Researcher: The binder covers a mostly helical surface of an LTXXQ motif family protein, where methionines and aromatic residues lie among glutamines and basic side chains.

The target sequence: MIAPIAVAIGLLSFSSTYAQRGDTAAMRQRQEAMMKKMTEDLKLTSVQVDSLTAIQKEFQPKMRDIFMDQSLSREDKQAKIQPLNEERNKRIQAALGDDLYKKYQQWMEDNRPMRRQQ

The starting 86-residue minibinder: SDLEEILALILQLFRILPFQLPEMIRKIFRAIKRAGLEEGIKAAEFLIEILEIVLRNAQKFDREIIREELEELREIYRELKREADS

Structure prediction before any mutation:
């Protein structure tokens, strides 16, 4: 039970391009298009874009490892995820500054109507 | 195999947040519905755990969307459990 899930996640985390090539490529293209649109709409500098990318790259494996840890209860996972998420948001806010951070948050809301497009 | 595919999709949540979370979740729902019953149940349980934690940490603009996705997933899970118990 624990071993099959951990093995599958581990393999896919290291080899995502091999494990889900079709879906991964399409999602990556859509994510790149969304990032380009956000950059243009918010007039982000290349430094700001690099900062956002670096922040996401740093925090993703930390959160993944917590969710994957079968020794942690759900409550323990929540207690570990909460401060990581708060730190991530503070890093994004610092990278953009307060005014642009508010525009970023509004942009995210304006560009996420997935449930109605189903 | 189905479980491995679903887990791969779930893992991609960690890579695409916050841009495409609802789209990714909907793709995972389709995979769960198509999977074998036992594998679908396991994947749904794991994703419910993730979404509940994500919801507690979501910024205001995401909360309602995540709550609606979680509600749909719980219905999928209940349907799978009913089939497993029959």
């Amino acid at each position: 039970m624990i071993a099959p899930i951990a093995v599958a996640i581990g393999l896919l985390s290291f080899s995502s391009t091999y494990a889900q090539r079709g879906d991964t490529a399409a999602m990556r293209q859509r994510q790149e298009a969304m990032m380009k649109k956000m950059t243009e709409d918010l007039k982000l500098t290349s430094v700001q874009v690099d900062s956002l990318t670096a922040i996401q790259k740093e925090f993703q494996p930390k959160m993944r490892d917590i969710f994957m840890d079968q020794s942690l209860s759900r409550e323990d996972k929540q207690a570990k995820i909460q401060p990581l998420n708060e730190e991530r948001n503070k890093r994004i806010q610092a990278a953009l500054g307060d005014d642009l951070y508010k525009k970023y948050q509004q942009w995210m809301e304006d560009n996420r109507p997935m449930r109605r497009q189903q | 195999s189905d479980l491995e595919e679903i887990l791969a999709l779930i893992l991609q949540l960690f890579r695409i947040l916050p841009f495409q979370l609802p789209e990714m979740i909907r793709k995972i729902f389709r995979a769960i519905k198509r999977a074998g019953l036992e594998e679908g149940i396991k994947a749904a349980e794991f994703l419910i755990e993730i979404l509940e934690i994500v919801l507690r940490n979501a910024q205001k603009f995401d909360r309602e969307i995540i709550r609606e996705e979680l509600e749909e997933l719980r219905e999928i899970y209940r349907e799978l459990k009913r089939e497993a118990d029959s």

Modeller: All structures and outcomes here are computed predictions, untested by experiment.

Researcher: In helix 1, binder R15 touches target Q60 and makes a backbone hydrogen bond to Q56; in helix 4, binder E69 grazes target R115. Do R to D at position 15 and E to D at position 69 improve or worsen predicted binding?

Modeller: They improve predicted binding, and this becomes the parent sequence. D15 only brushes target Q31 and Q56, and D69 has no lasting partner, so the contacts don't explain the gain.

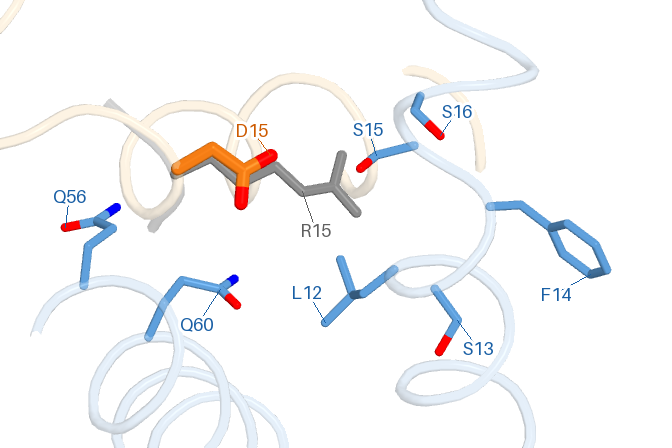
R to D at position 15 near target Q56 and Q60, with the old side chain gray, the new orange and target residues blue. Dashes in these pictures mark polar contacts in a single prediction; a bond that most other predictions lack is treated as absent in the text.

Researcher: Binder P22 meets target P113; I53, in helix 3, meets target F67, R74, K77 and I81; F61, in helix 4, meets target Q105, M108 and E109. Which way does modelled binding move with P to I at position 22, I to S at 53 and F to N at 61?

Modeller: Sharply downward in the prediction, with no reliable placement. Losing two hydrophobic side chains may be responsible, though no substitution is isolated.

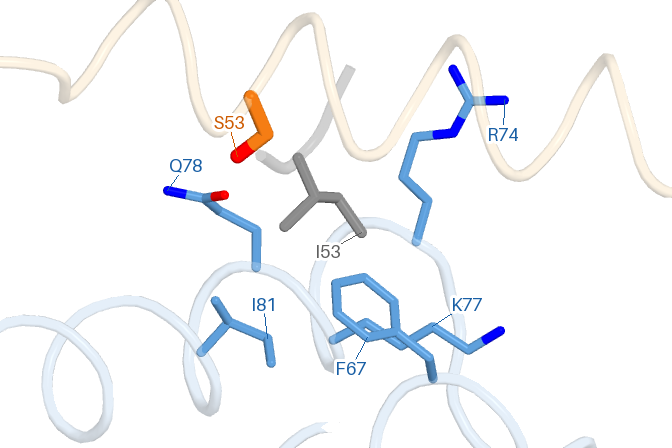
I to S at position 53, overlaid on the parent's pose beside target F67, K77 and I81.

Researcher: Binder D15 brushes target Q31 and Q56, and F61 lies against target Q105, M108 and E109. Do D to T at position 15 and F to L at 61 cost any predicted binding?

Modeller: Yes, the predicted loss is large. T15 makes a backbone hydrogen bond to target Q31, and L61 keeps only E109. The binder shifts, breaking its K27 salt bridge to target D23 and its Q59 hydrogen bonds to target N89 and Y101. Leucine may be too small here, though T15 could contribute.

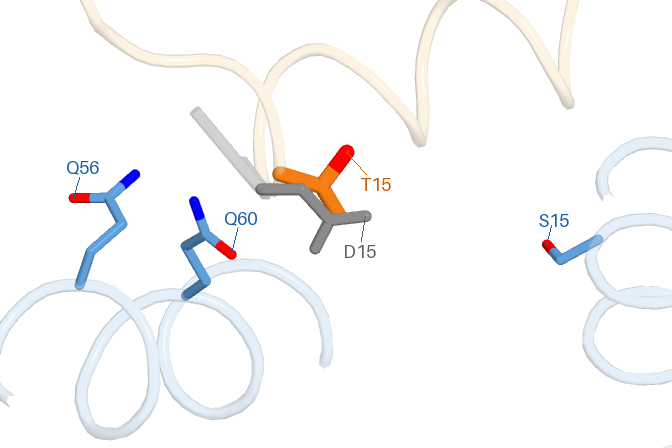
D to T at position 15 near target S15, Q56 and Q60.

Researcher: Binder L7 grazes target L12, and loop residue F19 rests against target M34 and M108. Do L to W at position 7 and F to D at 19 compromise recognition?

Modeller: Yes, predicted recognition suffers badly, and the docking is uncertain. Aspartate probably suits those nonpolar methionines poorly, although the bulky W7 may also interfere.

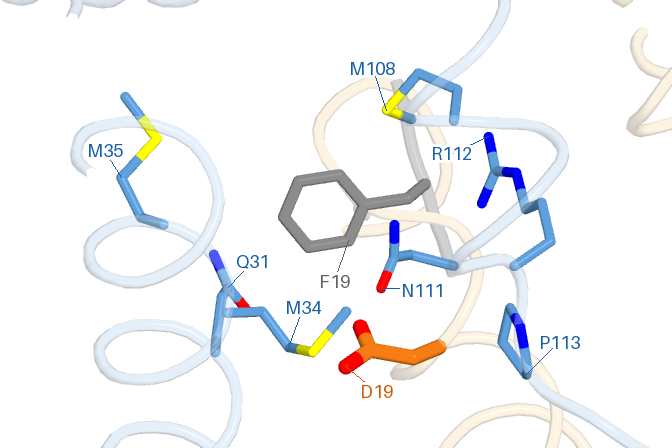
F to D at position 19, overlaid on the parent's pose beside target M34, M35 and M108.

Researcher: Take D to H at position 15, M to V at 24 and I to L at 53. D15 skims target Q31 and Q56, M24 touches target M27, and I53 meets target F67, R74, K77 and I81. Is this design expected to bind more strongly or more weakly than the parent sequence?

Modeller: It is predicted to be much weaker, with no dependable pose. Valine's shorter reach or leucine's different branching could spoil the fit, but neither can be separated from the histidine.

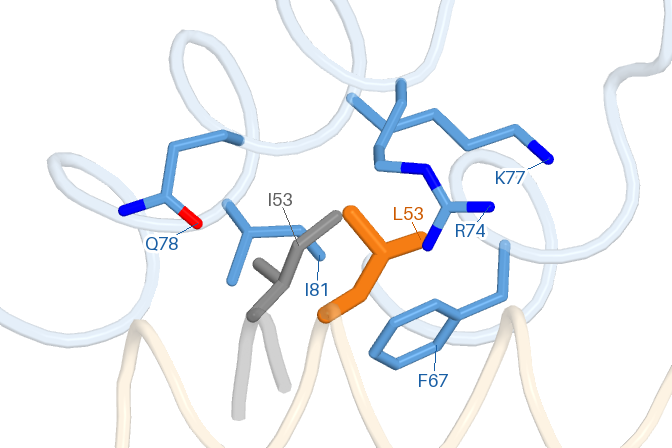
I to L at position 53 among target F67, R74, K77 and I81.

Researcher: Binder E5 grazes target R21, L21 grazes target M27, R30 and P113, and F46 in helix 3 contacts target M68. Do E to D at position 5, L to I at 21 and F to M at 46 help or harm?

Modeller: They greatly worsen computed binding, leaving the placement unresolved. F46 has the firmest contact of the three, so losing its ring is a plausible, unproven cause.

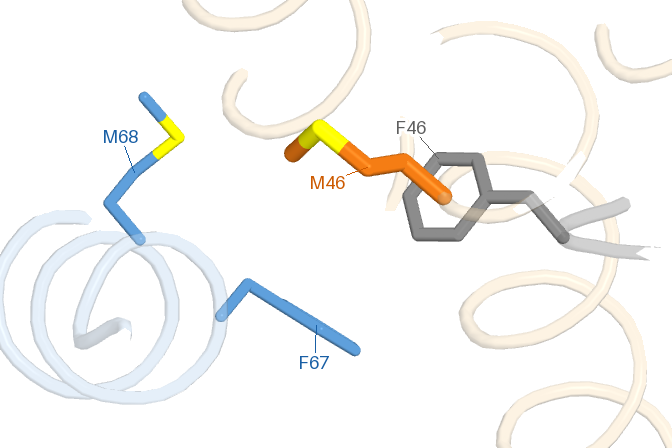
F to M at position 46 beside target F67 and M68.

Researcher: Binder loop residue P18 touches target M108, and E49 forms a salt bridge with target K77. Where do P to W at position 18 and E to Y at 49 take predicted binding?

Modeller: Predicted binding drops steeply, and no trustworthy arrangement emerges. Proline may hold the loop in shape, and tyrosine cannot replace the charge pair; either could matter.

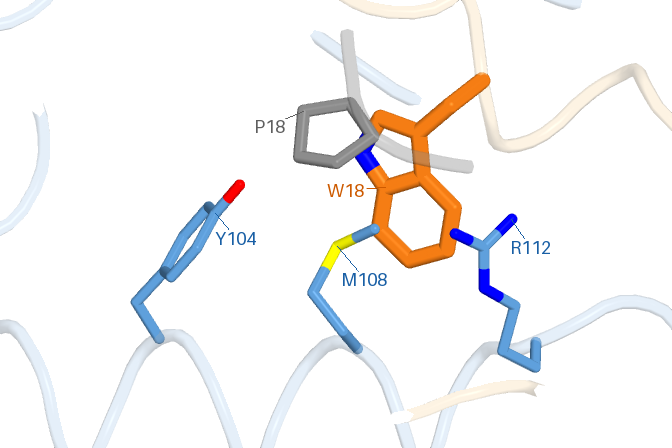
P to W at position 18, overlaid on the parent's pose near target Y104, M108 and R112.

Researcher: Binder E23, in helix 2, forms a salt bridge with target R30. Does E to W at position 23 cost anything?

Modeller: Yes, modelled binding falls. The binder moves and W23 lies against target M27, apparently too little compensation for the salt bridge in this setting.

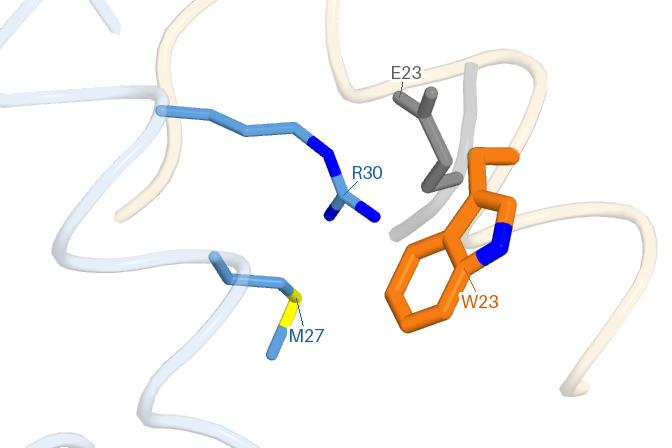
E to W at position 23 near target M27 and R30.

Researcher: Binder F14 contacts target M63 and F67, L17 contacts target M35 and Q56, and R56 contacts target Q78. Do F to M at position 14, L to K at 17 and R to I at 56 compromise recognition?

Modeller: Yes, predicted recognition declines. M14 keeps target F67, K17 meets target Q31, and I56 retains target Q78. The pose changes and binder Q59 loses its hydrogen bonds to target N89, Y101 and Q105, which may explain the decline.

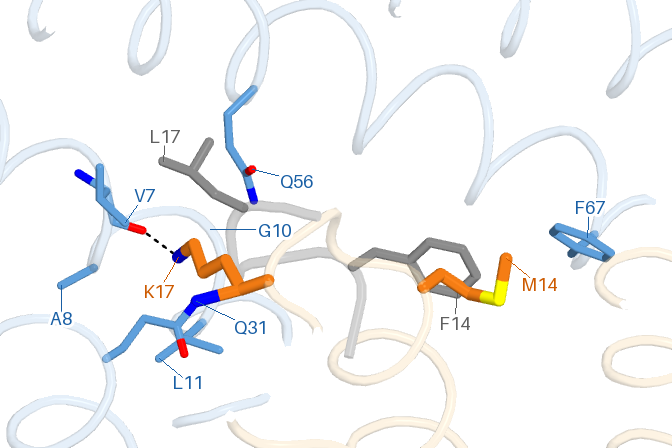
L to K at position 17 and F to M at 14 near target Q31, Q56 and F67.

Researcher: Binder L11, in helix 1, touches target L12, R64 and M68. Is the design with L to A at position 11 expected to be stronger or weaker?

Modeller: It is a stronger predicted binder and becomes the parent sequence. A11 keeps target M68, binder L7 and I10 join it there, and D15 hydrogen-bonds to target Q60, although E49 loses its packing against target K77. The smaller side chain probably lets the helix settle closer.

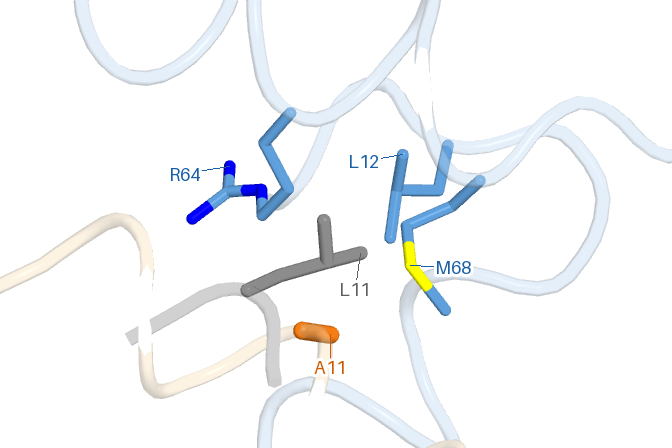
L to A at position 11 near target L12, R64 and M68.

Researcher: In this parent sequence, binder E23 still pairs with target R30. Does E to W at position 23 improve or worsen predicted binding here?

Modeller: Neither; the prediction looks neutral. W23 lies against both target M27 and R30, perhaps offsetting the lost salt bridge. With the pose shifted, binder D15 bonds to target Q60 through backbone instead, and L17 gains a backbone hydrogen bond to target Q56. The parent sequence keeps E23.

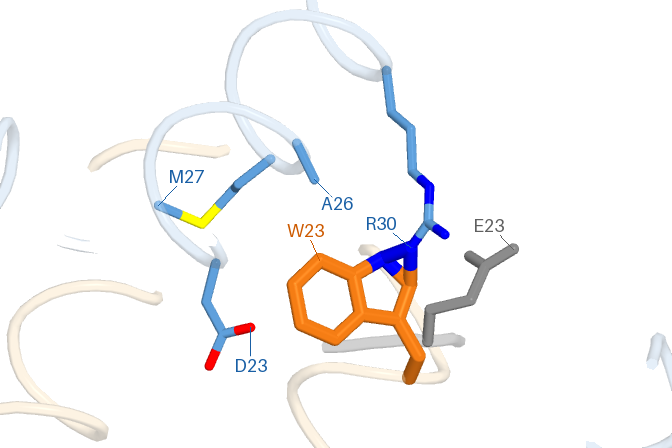
E to W at position 23 near target D23, A26, M27 and R30.

Researcher: Binder I65, in helix 4, leans on target R112. Which way does modelled binding go with I to D at position 65?

Modeller: Modelled binding goes up, and D65 is carried forward. It forms salt bridges with target R112 and R116. As the binder repositions, D62 pairs with target R115 and E64 meets target R112, while P22 leaves target P113. Negative charge likely suits this arginine-rich loop.

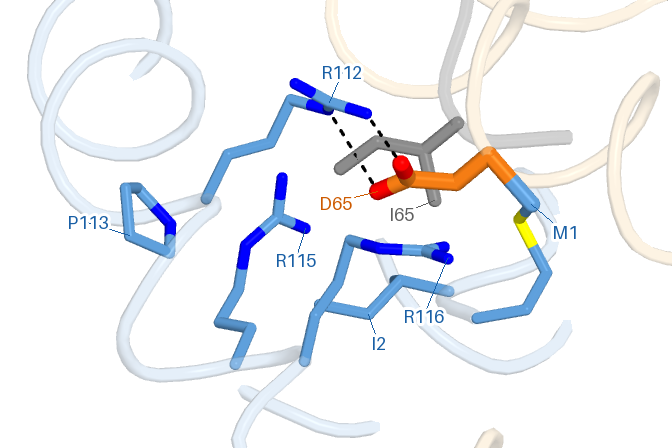
I to D at position 65 beside target R112, R115 and R116.

Researcher: Binder I25 and D69 have no stable partners, while V54 in helix 3 touches target F67. Is there a cost to I to A at position 25, V to M at 54 and D to E at 69?

Modeller: No, predicted binding gains, and all three enter the parent sequence. M54 stays on target F67 and E69 pairs with target R115. The pose adjusts: binder F14 reaches target M68, I16 reaches target M27, and L17 makes a backbone hydrogen bond to target Q31. Salt bridges from binder D62 to R115, and from D65 and E68 to R116, disappear. Longer reach at 54 or 69 may help, but the credit cannot be divided.

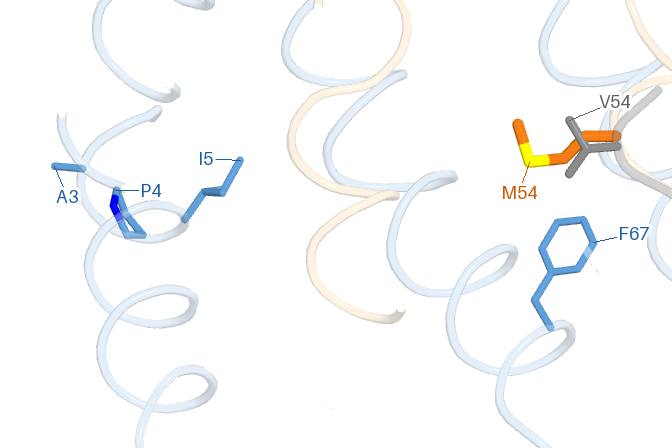
V to M at position 54 beside target F67.

Researcher: Binder F46 now rests on target M68 and Q70. Does F to E at position 46 compromise recognition?

Modeller: Yes, severely in the prediction. E46 finds no lasting partner, and binder L7, I10 and F14 all leave target M68 as the pose moves. The ring probably supports that whole hydrophobic cluster.

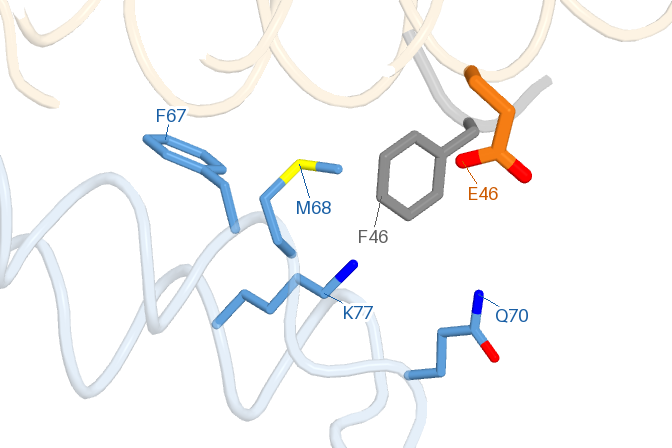
F to E at position 46 near target F67, M68 and Q70.

Researcher: Binder F61 covers target Q105, M108 and E109. Does F to I at position 61 give a stronger or weaker predicted binder?

Modeller: A weaker one, as modelled. I61 touches the same residues, but binder Q59 loses its hydrogen bond to target N89. A broad aromatic ring may fill this site better and steady the neighbouring loop.

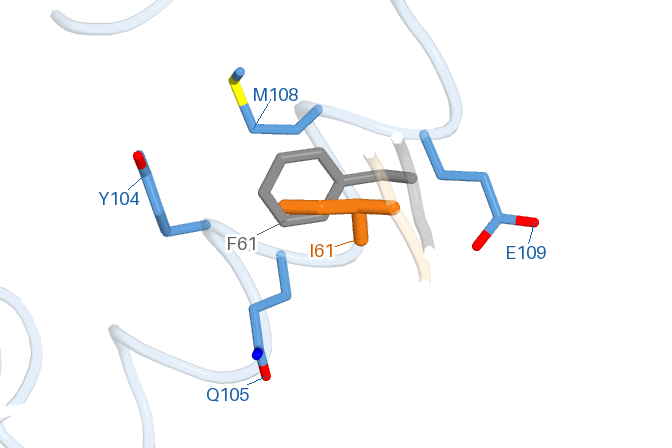
F to I at position 61 beside target Q105, M108 and E109.

Researcher: Binder M54 sits against target F67. Does M to E at position 54 improve or worsen computed binding?

Modeller: Computed binding is far worse, with no credible docking. Burying a charge against phenylalanine is probably costly.

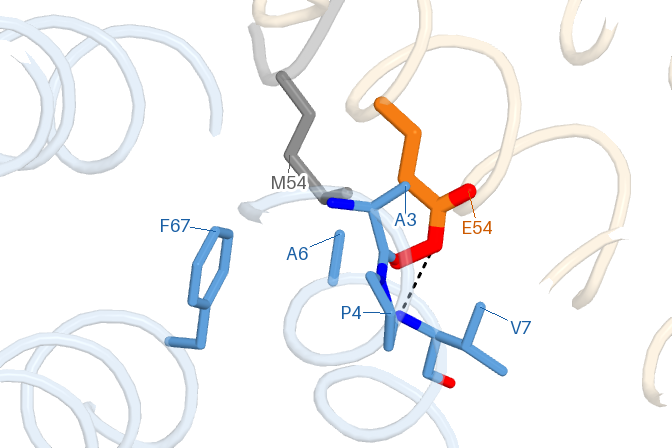
M to E at position 54 beside target F67.

Researcher: Which design is best overall?

Modeller: The one carrying A11, D15, A25, M54 and D65, with position 69 back to E. It is predicted to bind far better than the start, with a confidently modelled interface.

Its sequence: SDLEEILALIAQLFDILPFQLPEMARKIFRAIKRAGLEEGIKAAEFLIEILEIMLRNAQKFDREDIREELEELREIYRELKREADS

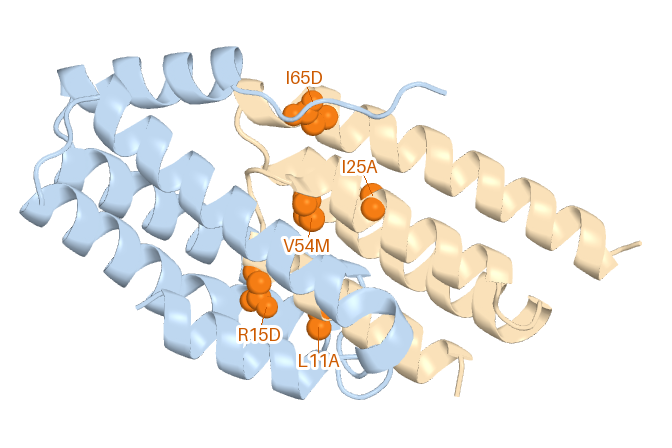
The whole final complex, with the target pale blue, the binder pale orange and side chains differing from the start as orange spheres.

Researcher: What does this target want from a binder?

Modeller: The predictions favor hydrophobic cover over target F67 and M68, supplied by binder F14, F46, I50, I53 and M54, with a small residue at 11. Around target M108 they favor binder P18 and aromatic F19 and F61, with Q59 hydrogen-bonding to target N89, Y101 and Q105. Acidic binder residues suit the basic edges: D65 for target R112, E68, E69 and E72 for target R115, E49 and E52 for target K77 and R74, and E23 for target R30, where tryptophan brings no gain.

The predictions argue most directly against glutamate at binder positions 46 and 54 and isoleucine at 61. Polar replacements at 19 and 53 also look risky, though that evidence comes only from combined substitutions.